# Editing a minibinder against CheX

A tyrosine that follows two consecutive prolines is the landmark of this site on the chemotaxis protein CheX from Verrucomicrobiales. It opens a short strand, with a helix nearby and a charged loop beyond. The starting design was a minibinder of 63 residues. All structures and binding effects described here were computed, and none was measured.

Target sequence: MSENDNNVGKIDEDIVRFFIWAVWNFFQKQSPIEPTVDPPYLFDRFKHDEYTGIIGVSGSQKGAVYFTMGKDMLDHIINTNYGKNIDPNTTEEDREHLRTDFAGEMANTVSGNVRNYLGEDFLISVPVVVKAGKTPLILPNKVTGIVFPIEWDGHRSHLVVALENSQLPDNDEFIMS

Starting binder: MRRPVVSKFFSEEERRELLRLWERAFTEPGGLREFLEALFRYADENLPSEEEAERALREYDWR

This is the structural model for those sequences.
Amino acid sequence: MSENDNNVGKIDEDIVRFFIWAVWNFFQKQSPIEPTVDPPYLFDRFKHDEYTGIIGVSGSQKGAVYFTMGKDMLDHIINTNYGKNIDPNTTEEDREHLRTDFAGEMANTVSGNVRNYLGEDFLISVPVVVKAGKTPLILPNKVTGIVFPIEWDGHRSHLVVALENSQLPDNDEFIMS
Amino acid sequence: MRRPVVSKFFSEEERRELLRLWERAFTEPGGLREFLEALFRYADENLPSEEEAERALREYDWR
């Protein structure tokens, strides 16, 4: 189902702001080390890392949100914030379960915070976590992805927001602040 | 169909301006909107051919 491929009119600042703020909030609650979000860029394909949390979006927006990172980043977050609460006898299979759960929770938390600001008609799915090689994921040709590179404590990850209809009503009608 | 835009198709001046706008995006009213408008405008003004875009994607390094 295709929308206008040449729609470069309105830019939905609020959607972008909410995703970036949600990322900062997530990492700041995990450790005193602040993340940095590098300037986003536009991409119709991206390489995904070892783990990718995927949230489907429907309702007032349509598309998907991807949060992709490596095993080492997940292990670092888990150990930094939950090390004293993790049984040292945890098997590698149990660790893998924690990694996939956490990758899904990252995507869910970021998307859920955005829903809190955009309203009840911004519907998000339960997360799906995929493990994949280094082969790029290709977005549908009808969707422009905006990619946010994230650096945290020496680890790099990417948030990809691929929404088909990223325009909102005039901001006076959306959220008054 | 819109082709992907990677930073190497923007001029040096355009990339520097995007970095400047990004530094102000969260400290000034309207800053993020200004950044996004520039990002989409530069992308529209610097559309590569399909062949150029495919080559750039194959050679692209996330770093």

A script chose the edits and applied each set to the working design, the best so far, against which the variant was then judged.

## L39F

L39F was a poorer predicted binder than the starting design. Leu39, in the binder's second helix, had rested against the target's Tyr41 and Leu42. The variant could not be placed with confidence, so it was unclear whether the larger ring fitted badly in these surroundings.

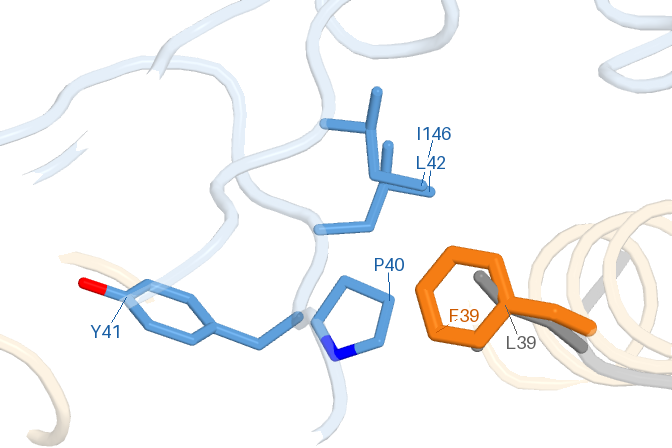
L39F is shown near target Pro40, Tyr41, Leu42 and Ile146, with the old side chain gray, the new one orange and the target's residues blue. These views use one predicted model apiece and draw its polar contacts as dashes; the description keeps to bonds found in a majority of the models.

## W22Y

W22Y scored below the working design. Trp22, in the binder's first helix, had covered target Ile20 and the Val37 to Pro40 loop while hydrogen bonding to the Val37 backbone. No reliable pose emerged, but tyrosine's smaller ring and differently placed donor may have been unable to do both jobs.

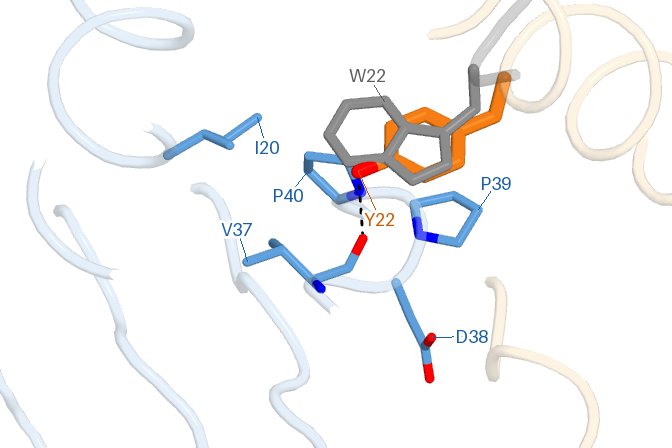
W22Y is shown with target Ile20 and the loop from Val37 to Pro40.

## L32Q

Glutamine at position 32 made a poorer predicted binder. The binder's second helix had set Leu32 against Glu13, Val16 and Arg17 of the target helix. The new pose was uncertain, though a polar amide plausibly suited the valine and the hydrocarbon stems of its charged neighbours less well.

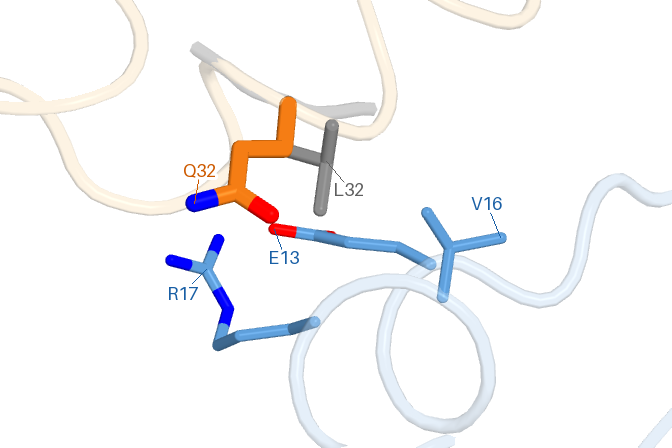
L32Q, overlaid on the earlier pose, is shown with target Glu13, Val16 and Arg17.

## L32Y+E37L+F40L

This variant also scored below the working design. Within the binder's second helix, it enlarged Leu32, replaced Glu37, which had no steady contact, and shrank Phe40, which had met target Ile11 and Leu42. Without a dependable pose, the loss could not be traced to one edit.

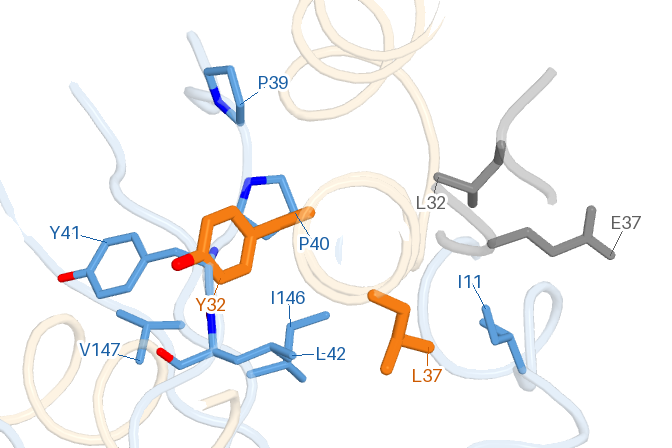
L32Y and E37L, overlaid on the earlier pose, are shown with target residues including Ile11, Pro40 and Leu42.

## F35M+L36F+F40Y

Together these edits gave a poorer predicted binder. The binder's Phe35 had lain on the target's Pro39 and Pro40, Leu36 on its Ile11, Glu13 and Val16, and Phe40 on its Ile11 and Leu42. Reshaping so much of one nonpolar face may have spoiled the fit, although the placement was too uncertain to tell.

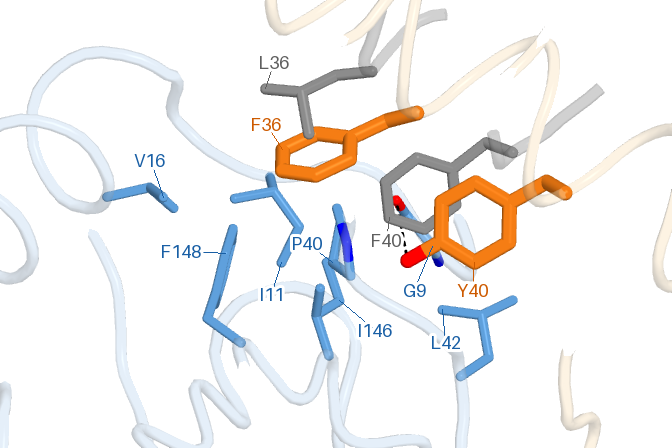
L36F and F40Y are shown with target residues including Ile11, Val16, Leu42 and Phe148.

## M1S+W22T+L39F

The combination scored below the working design and had no trustworthy pose. Binder Met1 had only grazed target Asp44 and Asn141. Threonine is far too small to cover the proline loop as Trp22 had, but L39F had already lost on its own, so the cause stayed ambiguous.

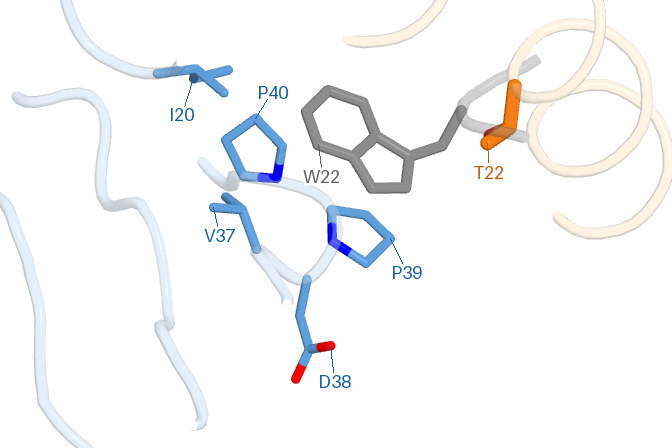
W22T, overlaid on the earlier pose, is shown with target Ile20 and Val37 through Pro40.

## F26Y+F40M+E50R

A poorer predicted binder resulted. The binder's loop residue Phe26, which had touched target Arg17, Ile20 and Trp24, gained a hydroxyl, and its Phe40 lost the ring beside target Ile11 and Leu42. E50R reversed a charge near target Arg45. Any of these could have hurt, and the complex was not resolved well enough to say which.

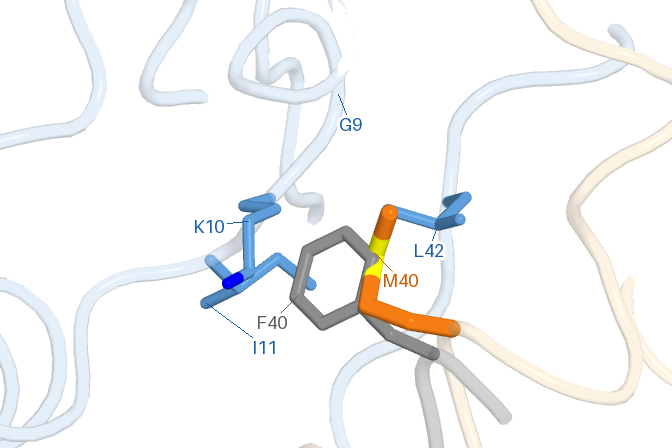
F40M is shown with target Gly9, Lys10, Ile11 and Leu42.

## R33N

R33N scored below the working design. From the binder's second helix, Arg33 had lain along target Glu13 and formed a salt bridge with it. Asparagine is short and neutral, so losing that pairing was a likely cause, though no firm pose confirmed it.

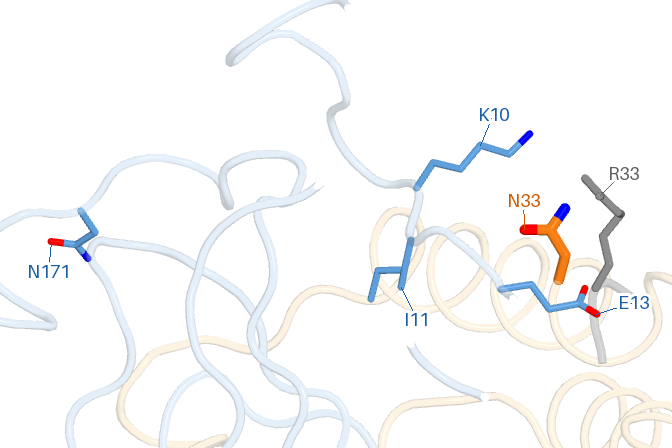
R33N is shown with target Lys10, Ile11, Glu13 and Asn171.

## P4Y+W22Y+L36E

This set was a poorer predicted binder, with no credible placement. Binder Pro4 had only brushed target Phe43 and Asp44. W22Y repeated an earlier loss, while L36E put an acid where leucine had met target Ile11, Val16 and the acidic Glu13, a plausible further penalty.

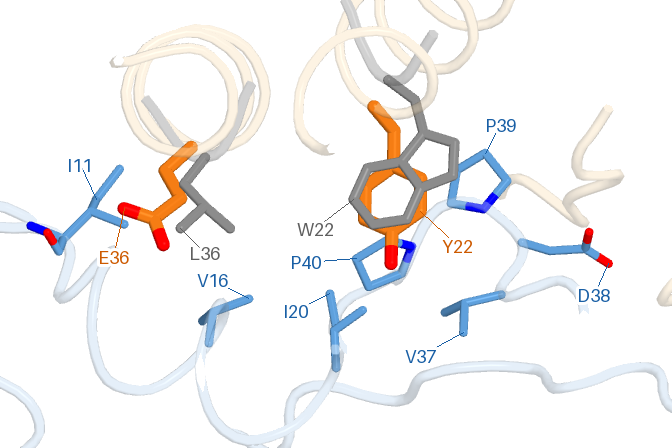
W22Y and L36E, overlaid on the earlier pose, are shown with target Ile11, Val16, Ile20 and Val37 through Pro40.

## L19Y+E54L+Y60K

The variant scored below the working design. Binder Leu19 had scarcely reached target Pro39, but the other edits removed more: the acid that paired with target Arg45, and the ring that lay against and hydrogen bonded to target Tyr41. The pose was doubtful, and the effects could not be separated.

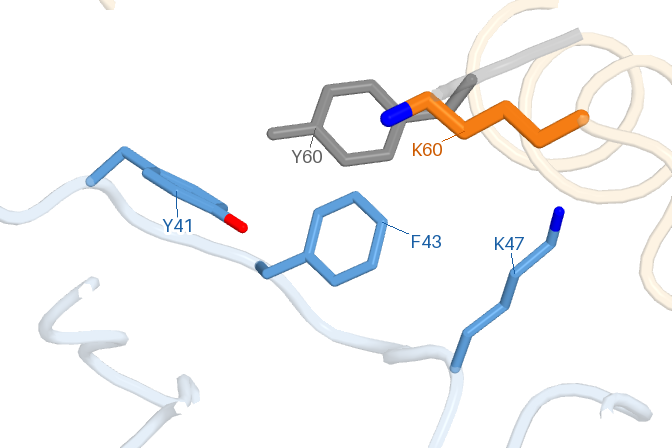
Y60K, overlaid on the earlier pose, is shown with target Tyr41, Phe43 and Lys47.

## E50M

E50M was a poorer predicted binder. Glu50, in the binder's third helix, had made only glancing contact with target Arg45, and the variant lacked a reliable pose. The contacts did not explain the loss, though a negative charge near the arginine may have helped.

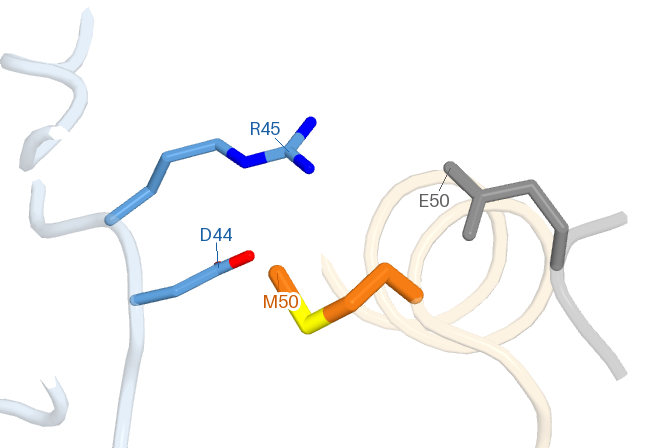
E50M, overlaid on the earlier pose, is shown with target Asp44 and Arg45.

## L32R+F40M+W62R

These edits scored below the working design, which thus remained the starting sequence. Trp62, near the binder's C-terminus, had contacted target Phe46, Lys47, Val147 and His158 and hydrogen bonded to the Lys47 backbone. Charges there and at position 32, plus the loss of the Phe40 ring, probably weakened the nonpolar packing, but the placement was uncertain.

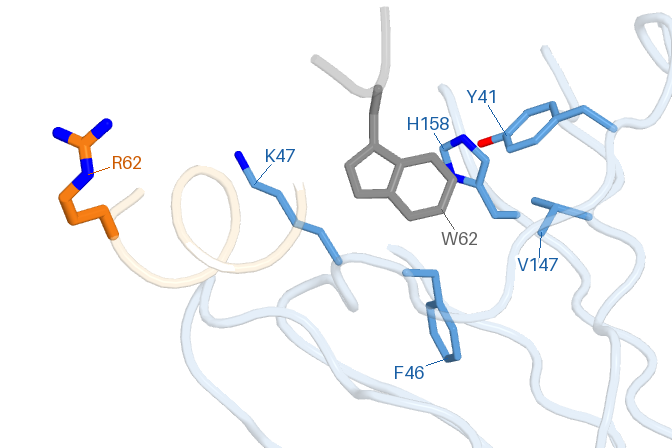
W62R, overlaid on the earlier pose, is shown with target Tyr41, Phe46, Lys47, Val147 and His158.

## S7Y

S7Y was a better predicted binder and became the working design. Ser7, in the binder's N-terminal loop, had made no steady contact, whereas tyrosine lightly touched target Pro39 and Pro40. Binder Val6 also gained contact with target Tyr41, while binder Tyr60 lost its packing and hydrogen bond there. Aromatic rings pair well with proline, so the tyrosine may have helped seat the loop.

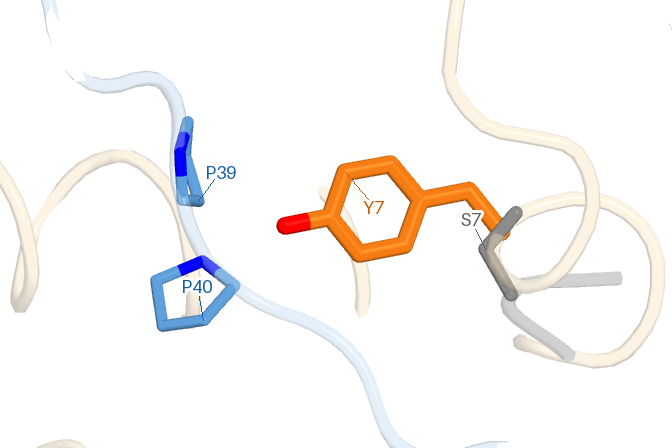
S7Y is shown with target Pro39 and Pro40.

## R2W+Y7I+E50D

This variant scored below the new working design. Binder Arg2 had barely reached target Arg156, and its replacement, Trp2, lay on target Pro39 and hydrogen bonded to its backbone. Ile7, however, lost the proline contacts, and binder Arg3 came close to the like-charged Arg156. Asp50 kept the salt bridge that Glu50 now made with target Arg45. Losing Tyr7 was a plausible cause but was not isolated, and the edits were dropped.

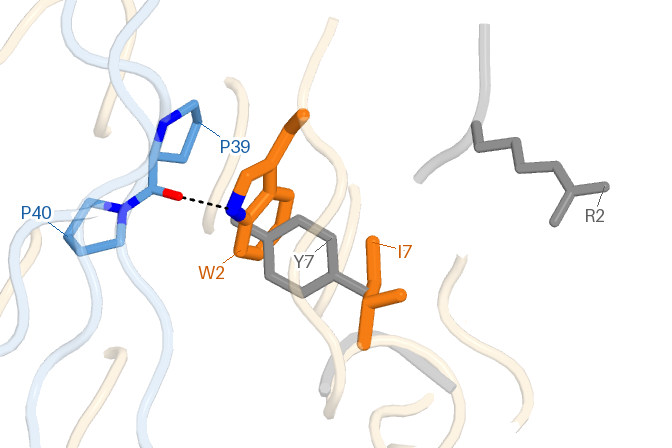
R2W and Y7I are shown with target Pro39 and Pro40, the old binder overlaid on the new pose.

## P4V+F35M+L57F

The three edits made a better predicted binder and were carried forward. Binder position 4 shifted from target Tyr41 to Phe43, and Met35 kept target Pro40 but lost Pro39. In the third helix, Phe57 retained leucine's contacts with target Phe43, Arg45, Phe46 and Lys47, gave up Pro136 and added a backbone hydrogen bond to Lys47. Binder Trp22 traded target Ile20 for Phe148, and new backbone hydrogen bonds reached target Glu13 and Arg17. A ring may suit the two target phenylalanines, but no single edit could be credited.

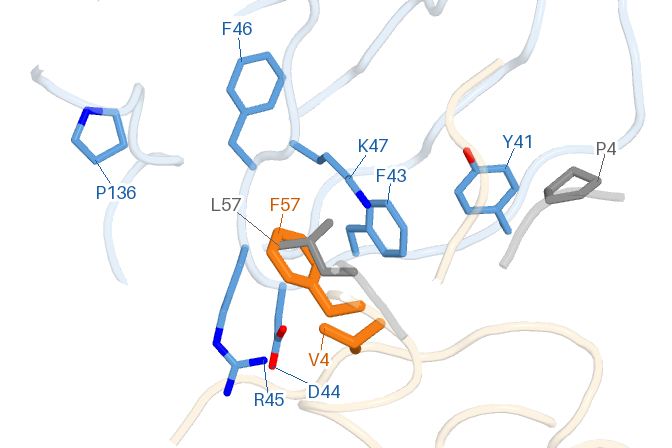
L57F and P4V are shown with target residues including Tyr41, Phe43, Arg45, Phe46 and Lys47.

## V6D

V6D scored above the working design and was kept. Neither valine nor aspartate at this binder loop position had a steady target contact, so the effect was probably indirect. Binder Arg2 gained a salt bridge with target Asp44, while also nearing Arg45, and binder Phe57 reached target Pro136 but lost its hydrogen bond to Lys47. Target Tyr41 lost packing from binder Leu39 and a hydrogen bond from Tyr60. These mixed changes did not clearly explain the gain.

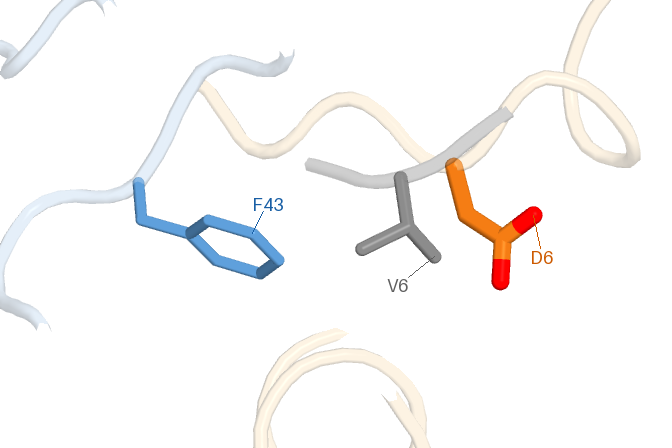
V6D is shown with target Phe43.

## V5A+L32D+L39F

This was a far poorer predicted binder, with no dependable pose, and was discarded. Binder Val5 had rested on target Tyr41 and Leu42 and shared a backbone hydrogen bond with Leu42, and alanine offered less side chain there. Binder Leu39 had met target Pro40 and Leu42. L32D put a short acid against target Val16 and Glu13, a likely contributor given that every replacement of Leu32 had appeared in a losing variant.

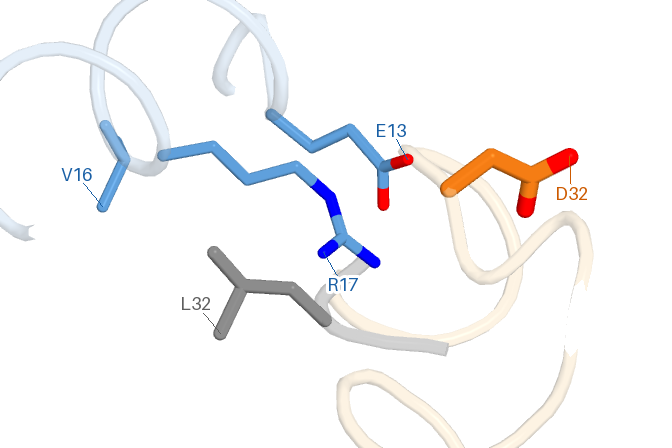
L32D, overlaid on the earlier pose, is shown with target Glu13, Val16 and Arg17.

## K8R+M35F+L39F

The variant scored above the working design and replaced it. Binder position 8 had no steady contact before or after, and the restored Phe35 met target Pro40 as methionine had. Phe39 added target Tyr41 to leucine's contacts with Pro40 and Leu42. Backbone hydrogen bonds to target Glu13 and Arg17 were lost, as was binder Leu36's contact with target Ile146. Since L39F had lost alone in the starting design, its value may have depended on the edits made since, and it was not isolated here.

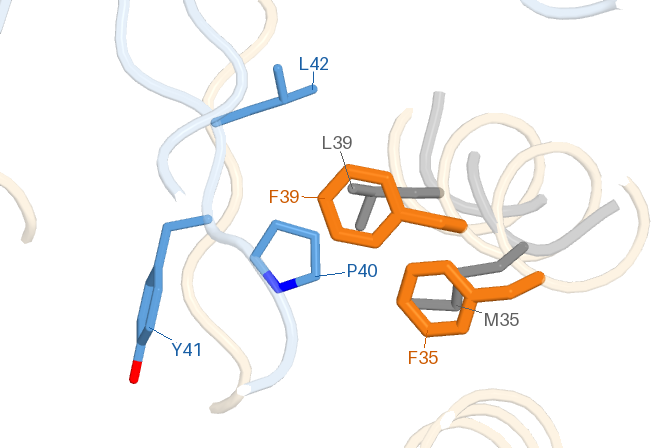
L39F and M35F are shown with target Pro40, Tyr41 and Leu42.

## The resulting design

That variant was the overall best, a far better predicted binder than the start, with a confidently modelled interface. It carried P4V+V6D+S7Y+K8R+L39F+L57F.

Final binder: MRRVVDYRFFSEEERRELLRLWERAFTEPGGLREFLEAFFRYADENLPSEEEAERAFREYDWR

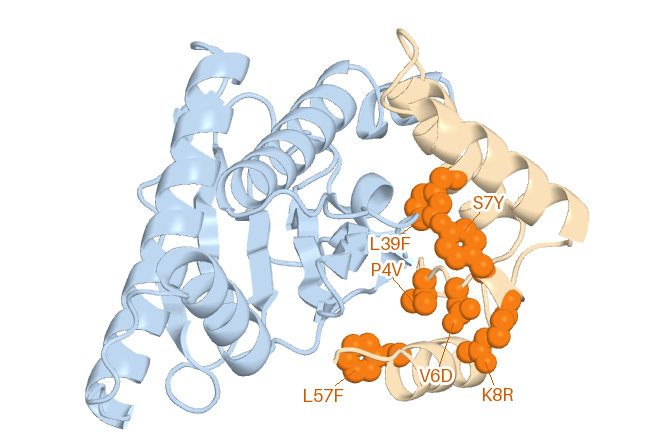
The whole final complex is shown with the target pale blue, the binder pale orange and the side chains that differ from the start as orange spheres.

## What the target wants

The predictions favored aromatic cover over the target's Pro39 to Leu42 stretch, supplied by binder Tyr7, Trp22, Phe35, Phe39 and Phe40. Trp22 also hydrogen bonded to the target's Val37 backbone, and binder Val5 paired backbone to backbone with its Leu42. Binder Val4, Phe57, Tyr60 and Trp62 covered the patch around target Phe43, Phe46 and His158.

On the target helix, the models favored binder Leu32 against Val16 and Arg33 paired with Glu13. At the charged loop, binder Glu54 met target Arg45 and binder Arg2 met Asp44, while an acid at binder position 50 was preferred to methionine.

The predictions argued against shrinking Trp22, making position 32 polar or charged, and neutralizing Arg33. Variants that replaced Leu36, Phe40, Glu54, Tyr60 or Trp62 also lost, but always with other edits present. The improving variants all included a change in the binder's N-terminal loop and left these positions intact.